Side-chain changes in a minibinder against a CdiI immunity protein domain

Target, a CdiI immunity protein domain-containing protein from Roseimicrobium gellanilyticum: MPRNMLTFRKDRWQGNGWPSIDIDPAEARYFPRLLAHLIATYGAAPTSVVETLDGYIADLTLLGTEVQVLLDTWTFSFAMPDESVRDRLLAELEQLPAEYFEDAASFSSDCFEAKFRRLAD

Starting binder, 93 residues: DDDDDDDDDGGRYFRIAVLFMFRFLKEIASSDELAERAEEIADAFLDGEDRKKVVDKYLDLTEEIAEAKGRPPKDFRIQQHQYVRELRKKLEQ

Structure prediction before any mutation:
């Protein structure tokens, strides 16, 4: 069982120039946990989730901005056009306990986790 | 949201998303050989090949296309995600 503590890094998506938060490691189990956190903490409103061959793409809104979340075998990142929201989210993610995303029981949205569990194999 | 059609729609949307991923690779392929290989892997996926094996082949092909273009393979993953997202949104309209 790999023990991973997520790390967060400020970056910017090349294609659309959106301020981003890049996340390591890119492991599928963290995708639904990130979404659950964003929903619970910021009232995020998911508008679509697309399963792909090796990952997920999600659209949501939070704090008055559009957010896109992507995960695949190599990449885990989310981005939004509002740089101040990106900076706030990054700072607040960095304040979370180091093992915050490691405890699956803390993310008790069975509906979300069941829909995304297939990615973790 | 207990509609069996959601599970079936999830399966249909998943297959469509995967086919868009292979269409993306064919569009950026630098040679007919690489484009043909994308088609072969997509056919294997449709024929029920193990998903993990299909992923490995997809990523190997992405690396080969990126090498032929002299660019990092990750550059094409963000482009691929946007390509799939835009096509999927058109289907939902």

The site on the target combines strand residues, including V50, E51, T52, I57, D59, E66, Q68 and L70, with loop residues, including L53, D54, D72 and W74. The binder approaches it with four helices. All structures and effects on binding here come from computer prediction, and none from the bench.

Each variant is built on and compared with the incumbent, the best design so far. Changed residues are always the binder's, and the residues they contact are the target's.

1. The first variant combines L59I and K74P. Both L59, on helix 3, and K74, on helix 4, lie against the target's W74, and L59 also meets T73. The result is a large predicted loss. No reliable pose emerges, so the new contacts are unknown. Proline may disturb helix 4, and β-branched isoleucine may fit poorly, but the effects cannot be separated.

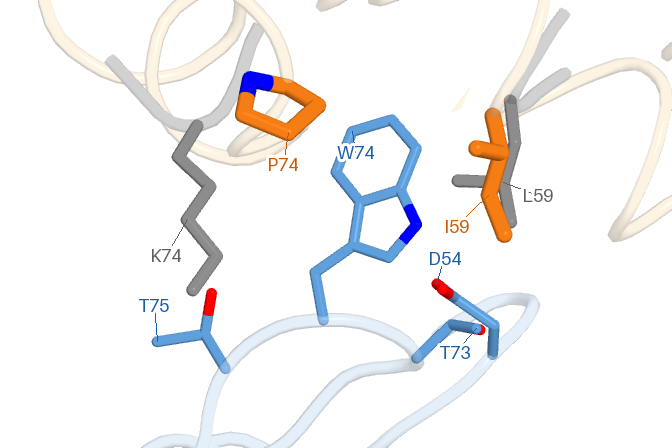
L59I and K74P laid onto the earlier pose near target D54, T73, W74 and T75, with old side chains gray, new ones orange and target residues blue. In every panel, a dashed line is a polar contact in that particular model; the text counts only contacts that most of the models share.

2. R77Y and R85T replace two arginines on helix 4. R77 forms salt bridges with D54 and D72 and leans on W74, while R85 pairs with D59 and E66 and touches Q68. This is predicted to destabilize the complex. Y77 hydrogen bonds to W74 and T85 to Q68, and the binder's K89 picks up E66. These probably cannot repay the arginines' salt bridges, especially as binder residues L59, E63 and P73 also leave W74.

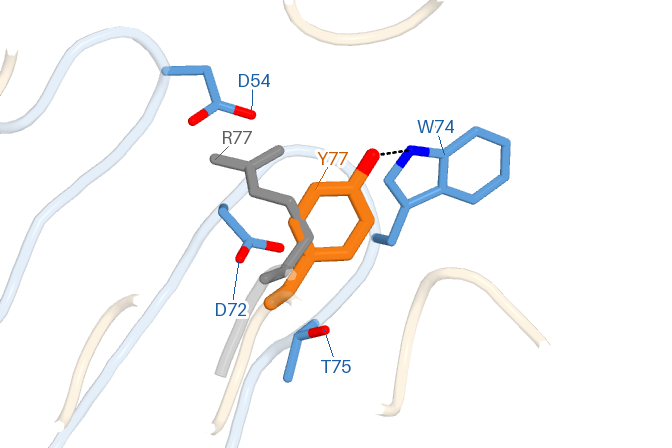
R77Y with target D54, D72, W74 and T75.

3. Next come F14G and H81Y. F14, on helix 1, covers E51, T52 and L53. H81, on helix 4, rests against I57 and L70 and hydrogen bonds to D72. The pair is predicted to destabilize the complex severely. G14 makes no lasting contact, Y81 keeps the histidine's partners and adds T52, and the pose moves. Either the hole left at 14 or the extra bulk at 81 could be responsible.

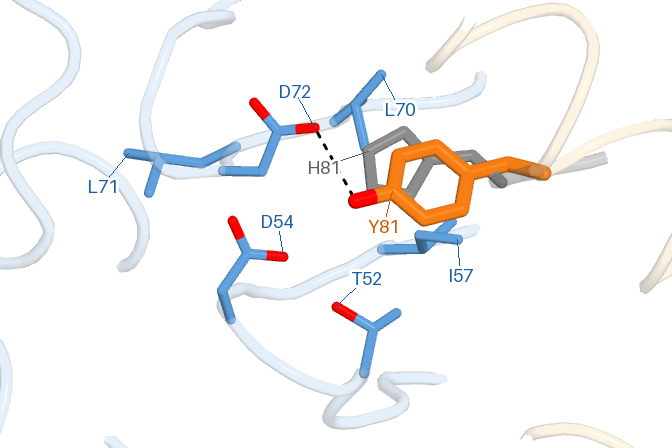
H81Y with target T52, I57, L70 and D72.

4. V18W is paired with D75S. V18, on helix 1, touches L53, and D75, on helix 4, only grazes Q14. A large predicted loss follows. W18 still meets L53, while S75 has no stable partner. Since several binder side chains already surround L53, crowding by the indole ring is a plausible cause, though D75S may contribute.

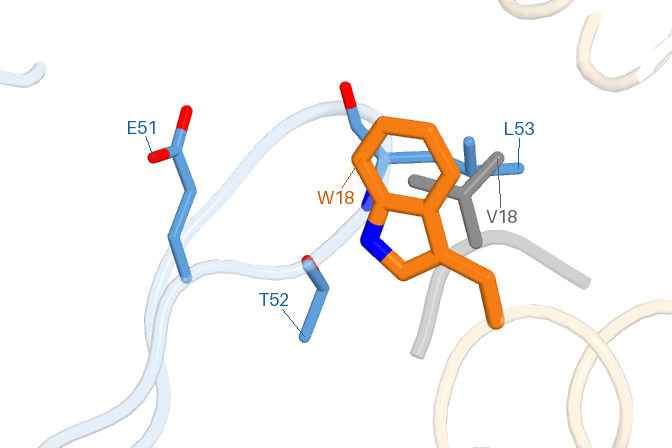
V18W with target E51, T52 and L53.

5. V84T and R85K are conservative changes on helix 4, where V84 contacts I57 and R85 reaches D59, E66 and Q68. The variant is predicted to destabilize the complex. K85 retains both salt bridges but loses Q68, and T84 lets go of I57. Preserving charge and approximate size is apparently not enough here: valine's nonpolar surface, arginine's broad guanidinium group, or both may matter.

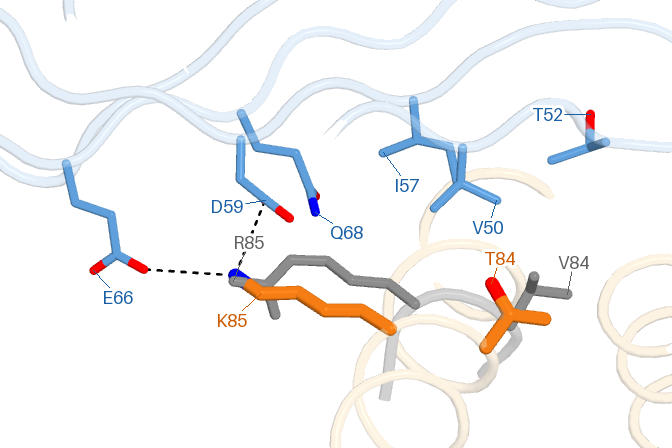
R85K and V84T with target V50, I57, D59, E66 and Q68.

6. E63D shortens a helix 3 residue that lies against W74, and V84L lengthens the one against I57. Together they give a large predicted loss. D63 now only brushes W74, L84 keeps I57, and the binder's R88 gains a salt bridge to D59 as V55 loses D54. These contacts do not explain so steep a drop. Leucine may be too bulky, and aspartate generally suits helices less well than glutamate.

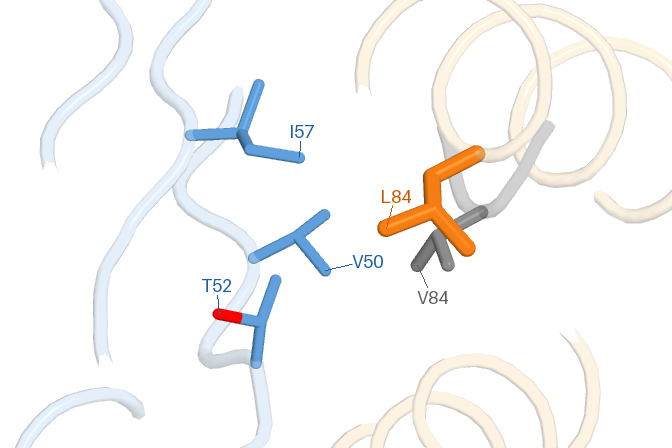
V84L with target V50, T52 and I57.

7. G10A and M21Q both fall on helix 1. G10 has no persistent target contact, and M21 sits against T52 and L53. The combination is predicted to stabilize the complex and becomes the incumbent. Q21 stays against L53 and adds a hydrogen bond to its backbone, while A10 just grazes R118. The amide probably satisfies a polar group that methionine could only cover, and alanine may steady the helix, so the credit could be shared.

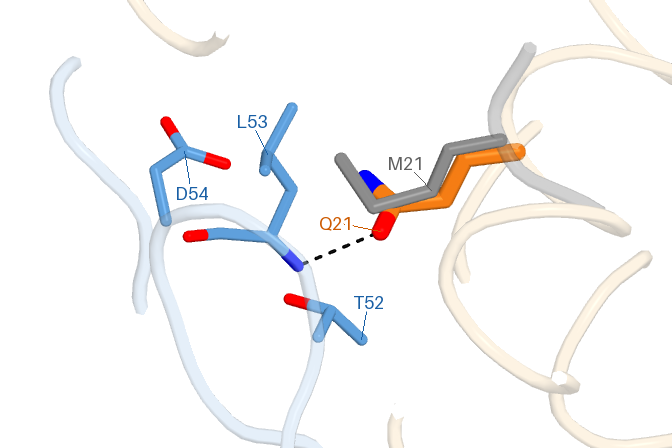
M21Q with target T52, L53 and D54.

8. The next changes are D3S, in the N-terminal loop and free of the target, and P73I, on helix 4 against W74. They bring a predicted gain, and both are carried forward. S3 remains unengaged, and I73 keeps the contact with W74. Nearby on the binder, K74 gains a salt bridge to D11 and D75 settles against Q14, although V55 loses D54. Isoleucine may cover the indole better or reposition the helix, but it is not tested alone.

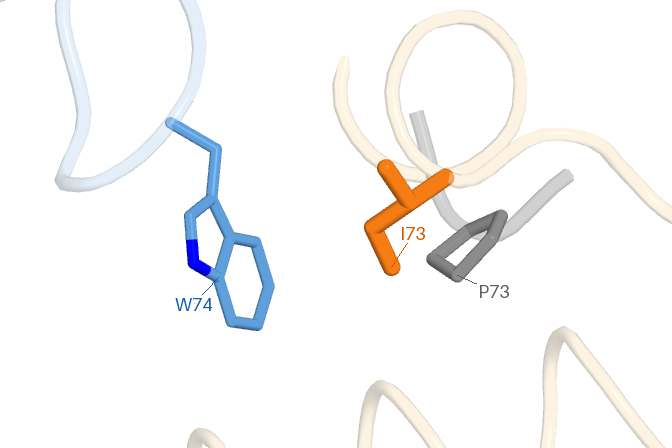
P73I with target W74.

9. Y13V and F14L alter neighbors on helix 1. Y13 has no regular partner, whereas F14 spans E51, T52 and L53. Predicted stability is essentially unchanged, so the incumbent stays. V13 makes no contact either, and L14 holds E51 and T52 while the binder's F45 makes contact with L53. Given the predicted loss with glycine in variant 3, position 14 may need hydrophobic bulk without needing a ring.

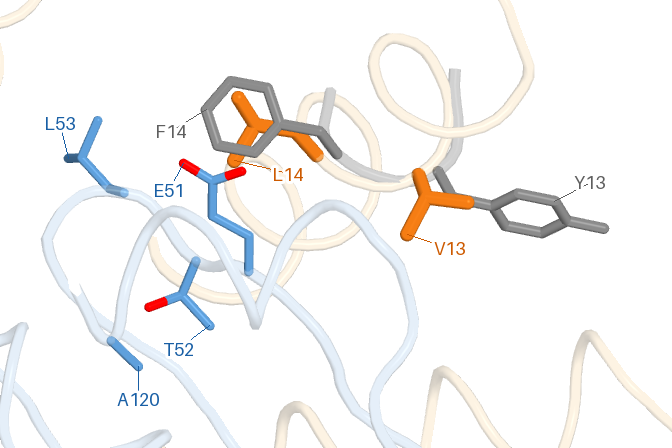
F14L and Y13V with target E51, T52, L53 and A120.

10. V18A trims a side chain touching L53, and I78T puts a hydroxyl on helix 4 where isoleucine contacts W13 and L70. This is predicted to destabilize the complex strongly. A18 still reaches L53, though the binder's V54 no longer does, and T78 keeps only W13. The binder's K74 also trades D11 and D22 for D24. Thinner hydrophobic cover at either site could account for the outcome.

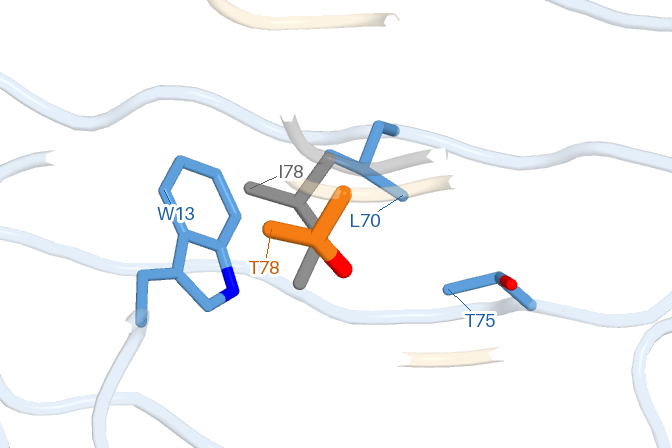
I78T with target W13, L70 and T75.

11. A10E changes a residue that now skims A120, and E63F changes one lying against W74. There is no appreciable predicted gain or loss, and neither is kept. E10 has no lasting contact, and F63 merely brushes W74 instead of stacking on it. Close contact from position 63 thus seems dispensable, which makes V84L the likelier problem in variant 6.

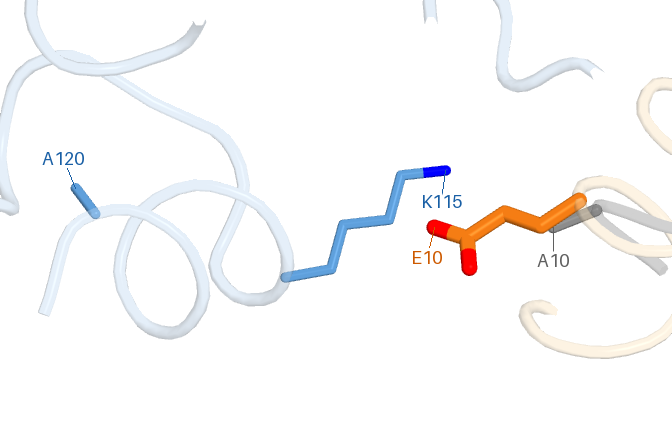
A10E with target K115 and A120.

12. R51K and V55E are both on helix 3. R51 forms a salt bridge with E51 and hydrogen bonds to the backbone of T52 and L53, and V55 touches L53. The predicted effect is about neutral, leaving the incumbent in place. K51 retains only a contact with L53, while E55 lies along L53 and D54, and the binder's L59 also reaches D54. Either the arginine's network matters less than it appears to, or the added contacts compensate.

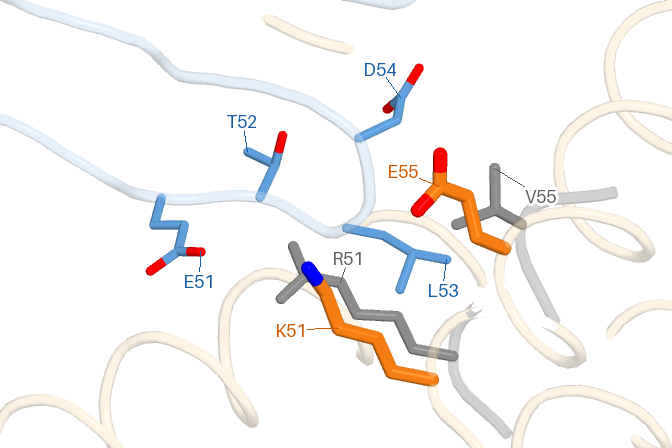
R51K and V55E with target E51, T52, L53 and D54.

13. V55S shrinks a neighbor of L53, and I73P restores the original proline beside W74. The outcome is a large predicted loss. Both new residues keep their partners, but three other binder residues lose contacts: K74 with D11, D75 with Q14 and I78 with L70. This undoes contacts gained in variant 8, suggesting that isoleucine helps seat helix 4. Serine may add to the cost, having less carbon to offer L53 than valine or glutamate.

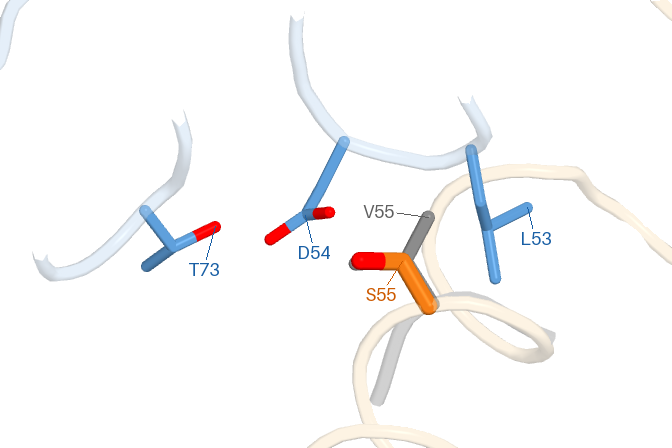
V55S with target L53, D54 and T73.

14. Y13Q replaces the unengaged tyrosine, and T62V swaps a hydroxyl for a methyl on helix 3, against W74. The pair is predicted to stabilize the complex, making this the new incumbent. V62 stays on W74, and Q13 lightly touches V50. The binder's F45 gains L53 and L59 gains D54, while K74 gives up D11 and D22. A fully nonpolar neighbor for the indole is the likeliest explanation, though Y13Q may help.

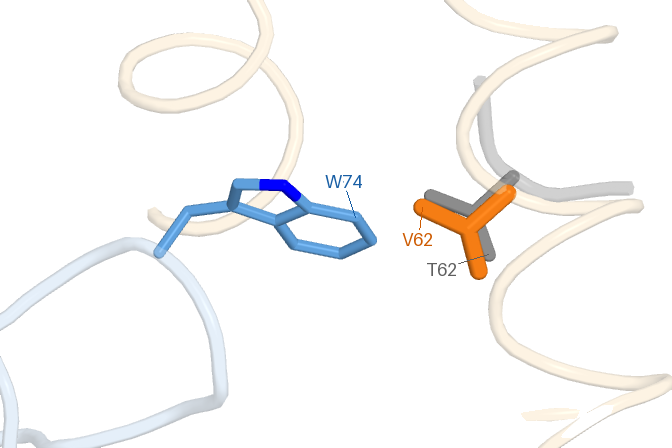
T62V with target W74.

15. D9E, at a helix 1 position without target contacts, accompanies another try of V18A beside L53. Predicted stability holds roughly level, and the incumbent remains. E9 stays free and A18 still meets L53, although the binder's V54 loses L53 and V84 loses I57. Alanine is tolerated in this background, which points to I78T as the probable main cost in variant 10.

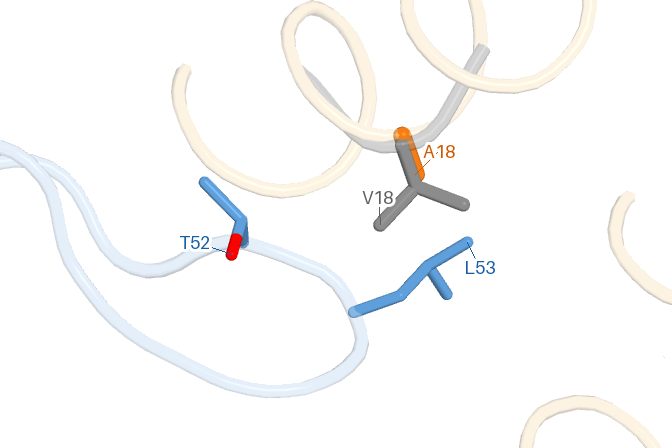
V18A with target T52 and L53.

16. Y58F removes a hydroxyl from a helix 3 residue against L53, and R77L replaces the arginine that bridges D54 and D72 beside W74. A predicted loss results. F58 touches L53 and D54, and L77 still contacts D72 and W74, but both salt bridges disappear. The binder's F45 and L59 also lose L53 and D54, respectively. As in variant 2, an uncharged residue at 77 probably serves the two aspartates poorly, though neither variant isolates it.

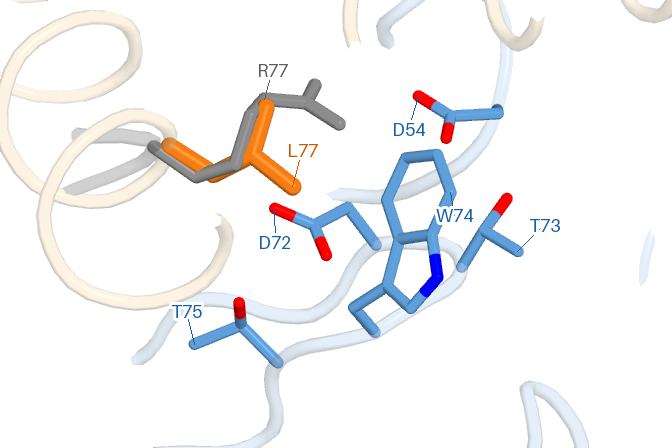
R77L with target D54, D72, T73, W74 and T75.

The best design overall is variant 14, carrying D3S, G10A, Y13Q, M21Q, T62V and P73I. It has a confidently modelled interface and shows a large predicted gain over the start.

Final binder: DDSDDDDDDAGRQFRIAVLFQFRFLKEIASSDELAERAEEIADAFLDGEDRKKVVDKYLDLVEEIAEAKGRPIKDFRIQQHQYVRELRKKLEQ

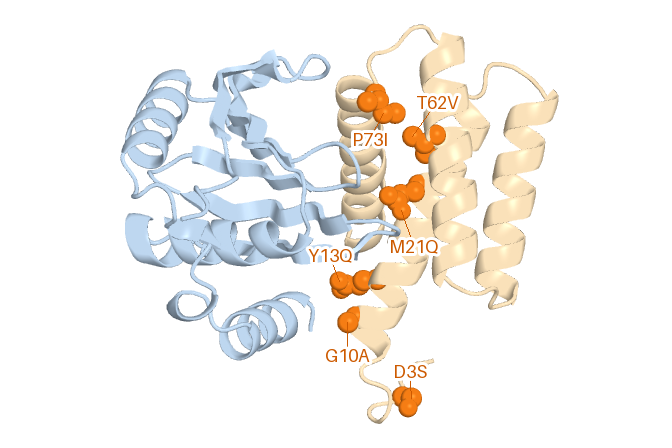
The final complex, with the target pale blue, the binder pale orange and side chains that differ from the start as orange spheres.

So what does this target want? With the caution that every change was tested in a pair, the predictions favor nonpolar cover for two of its loop residues. Target L53 is enclosed by binder V18, F22, F45, V54, V55 and Y58, with Q21 and R51 hydrogen bonding to its backbone and a sizeable hydrophobe at 14 covering the adjacent E51 and T52. Target W74 is best served by aliphatic side chains, namely binder L59, V62 and I73.

Along binder helix 4, the predictions favor matching the target's mix of acidic and hydrophobic patches. That means arginine at 77 for D54 and D72, arginine at 85 for D59, E66 and Q68, isoleucine at 78 for W13 and L70, histidine at 81 for D72, and valine at 84 for I57. Binder positions 9, 10, 51 and 63 look more forgiving.

The predictions argue against removing the charge at 77 or 85, placing proline at 73 or 74, and adding bulk at 18, 81 or 84. They also disfavor glycine at 14 and small polar residues at 55, 78 or 84.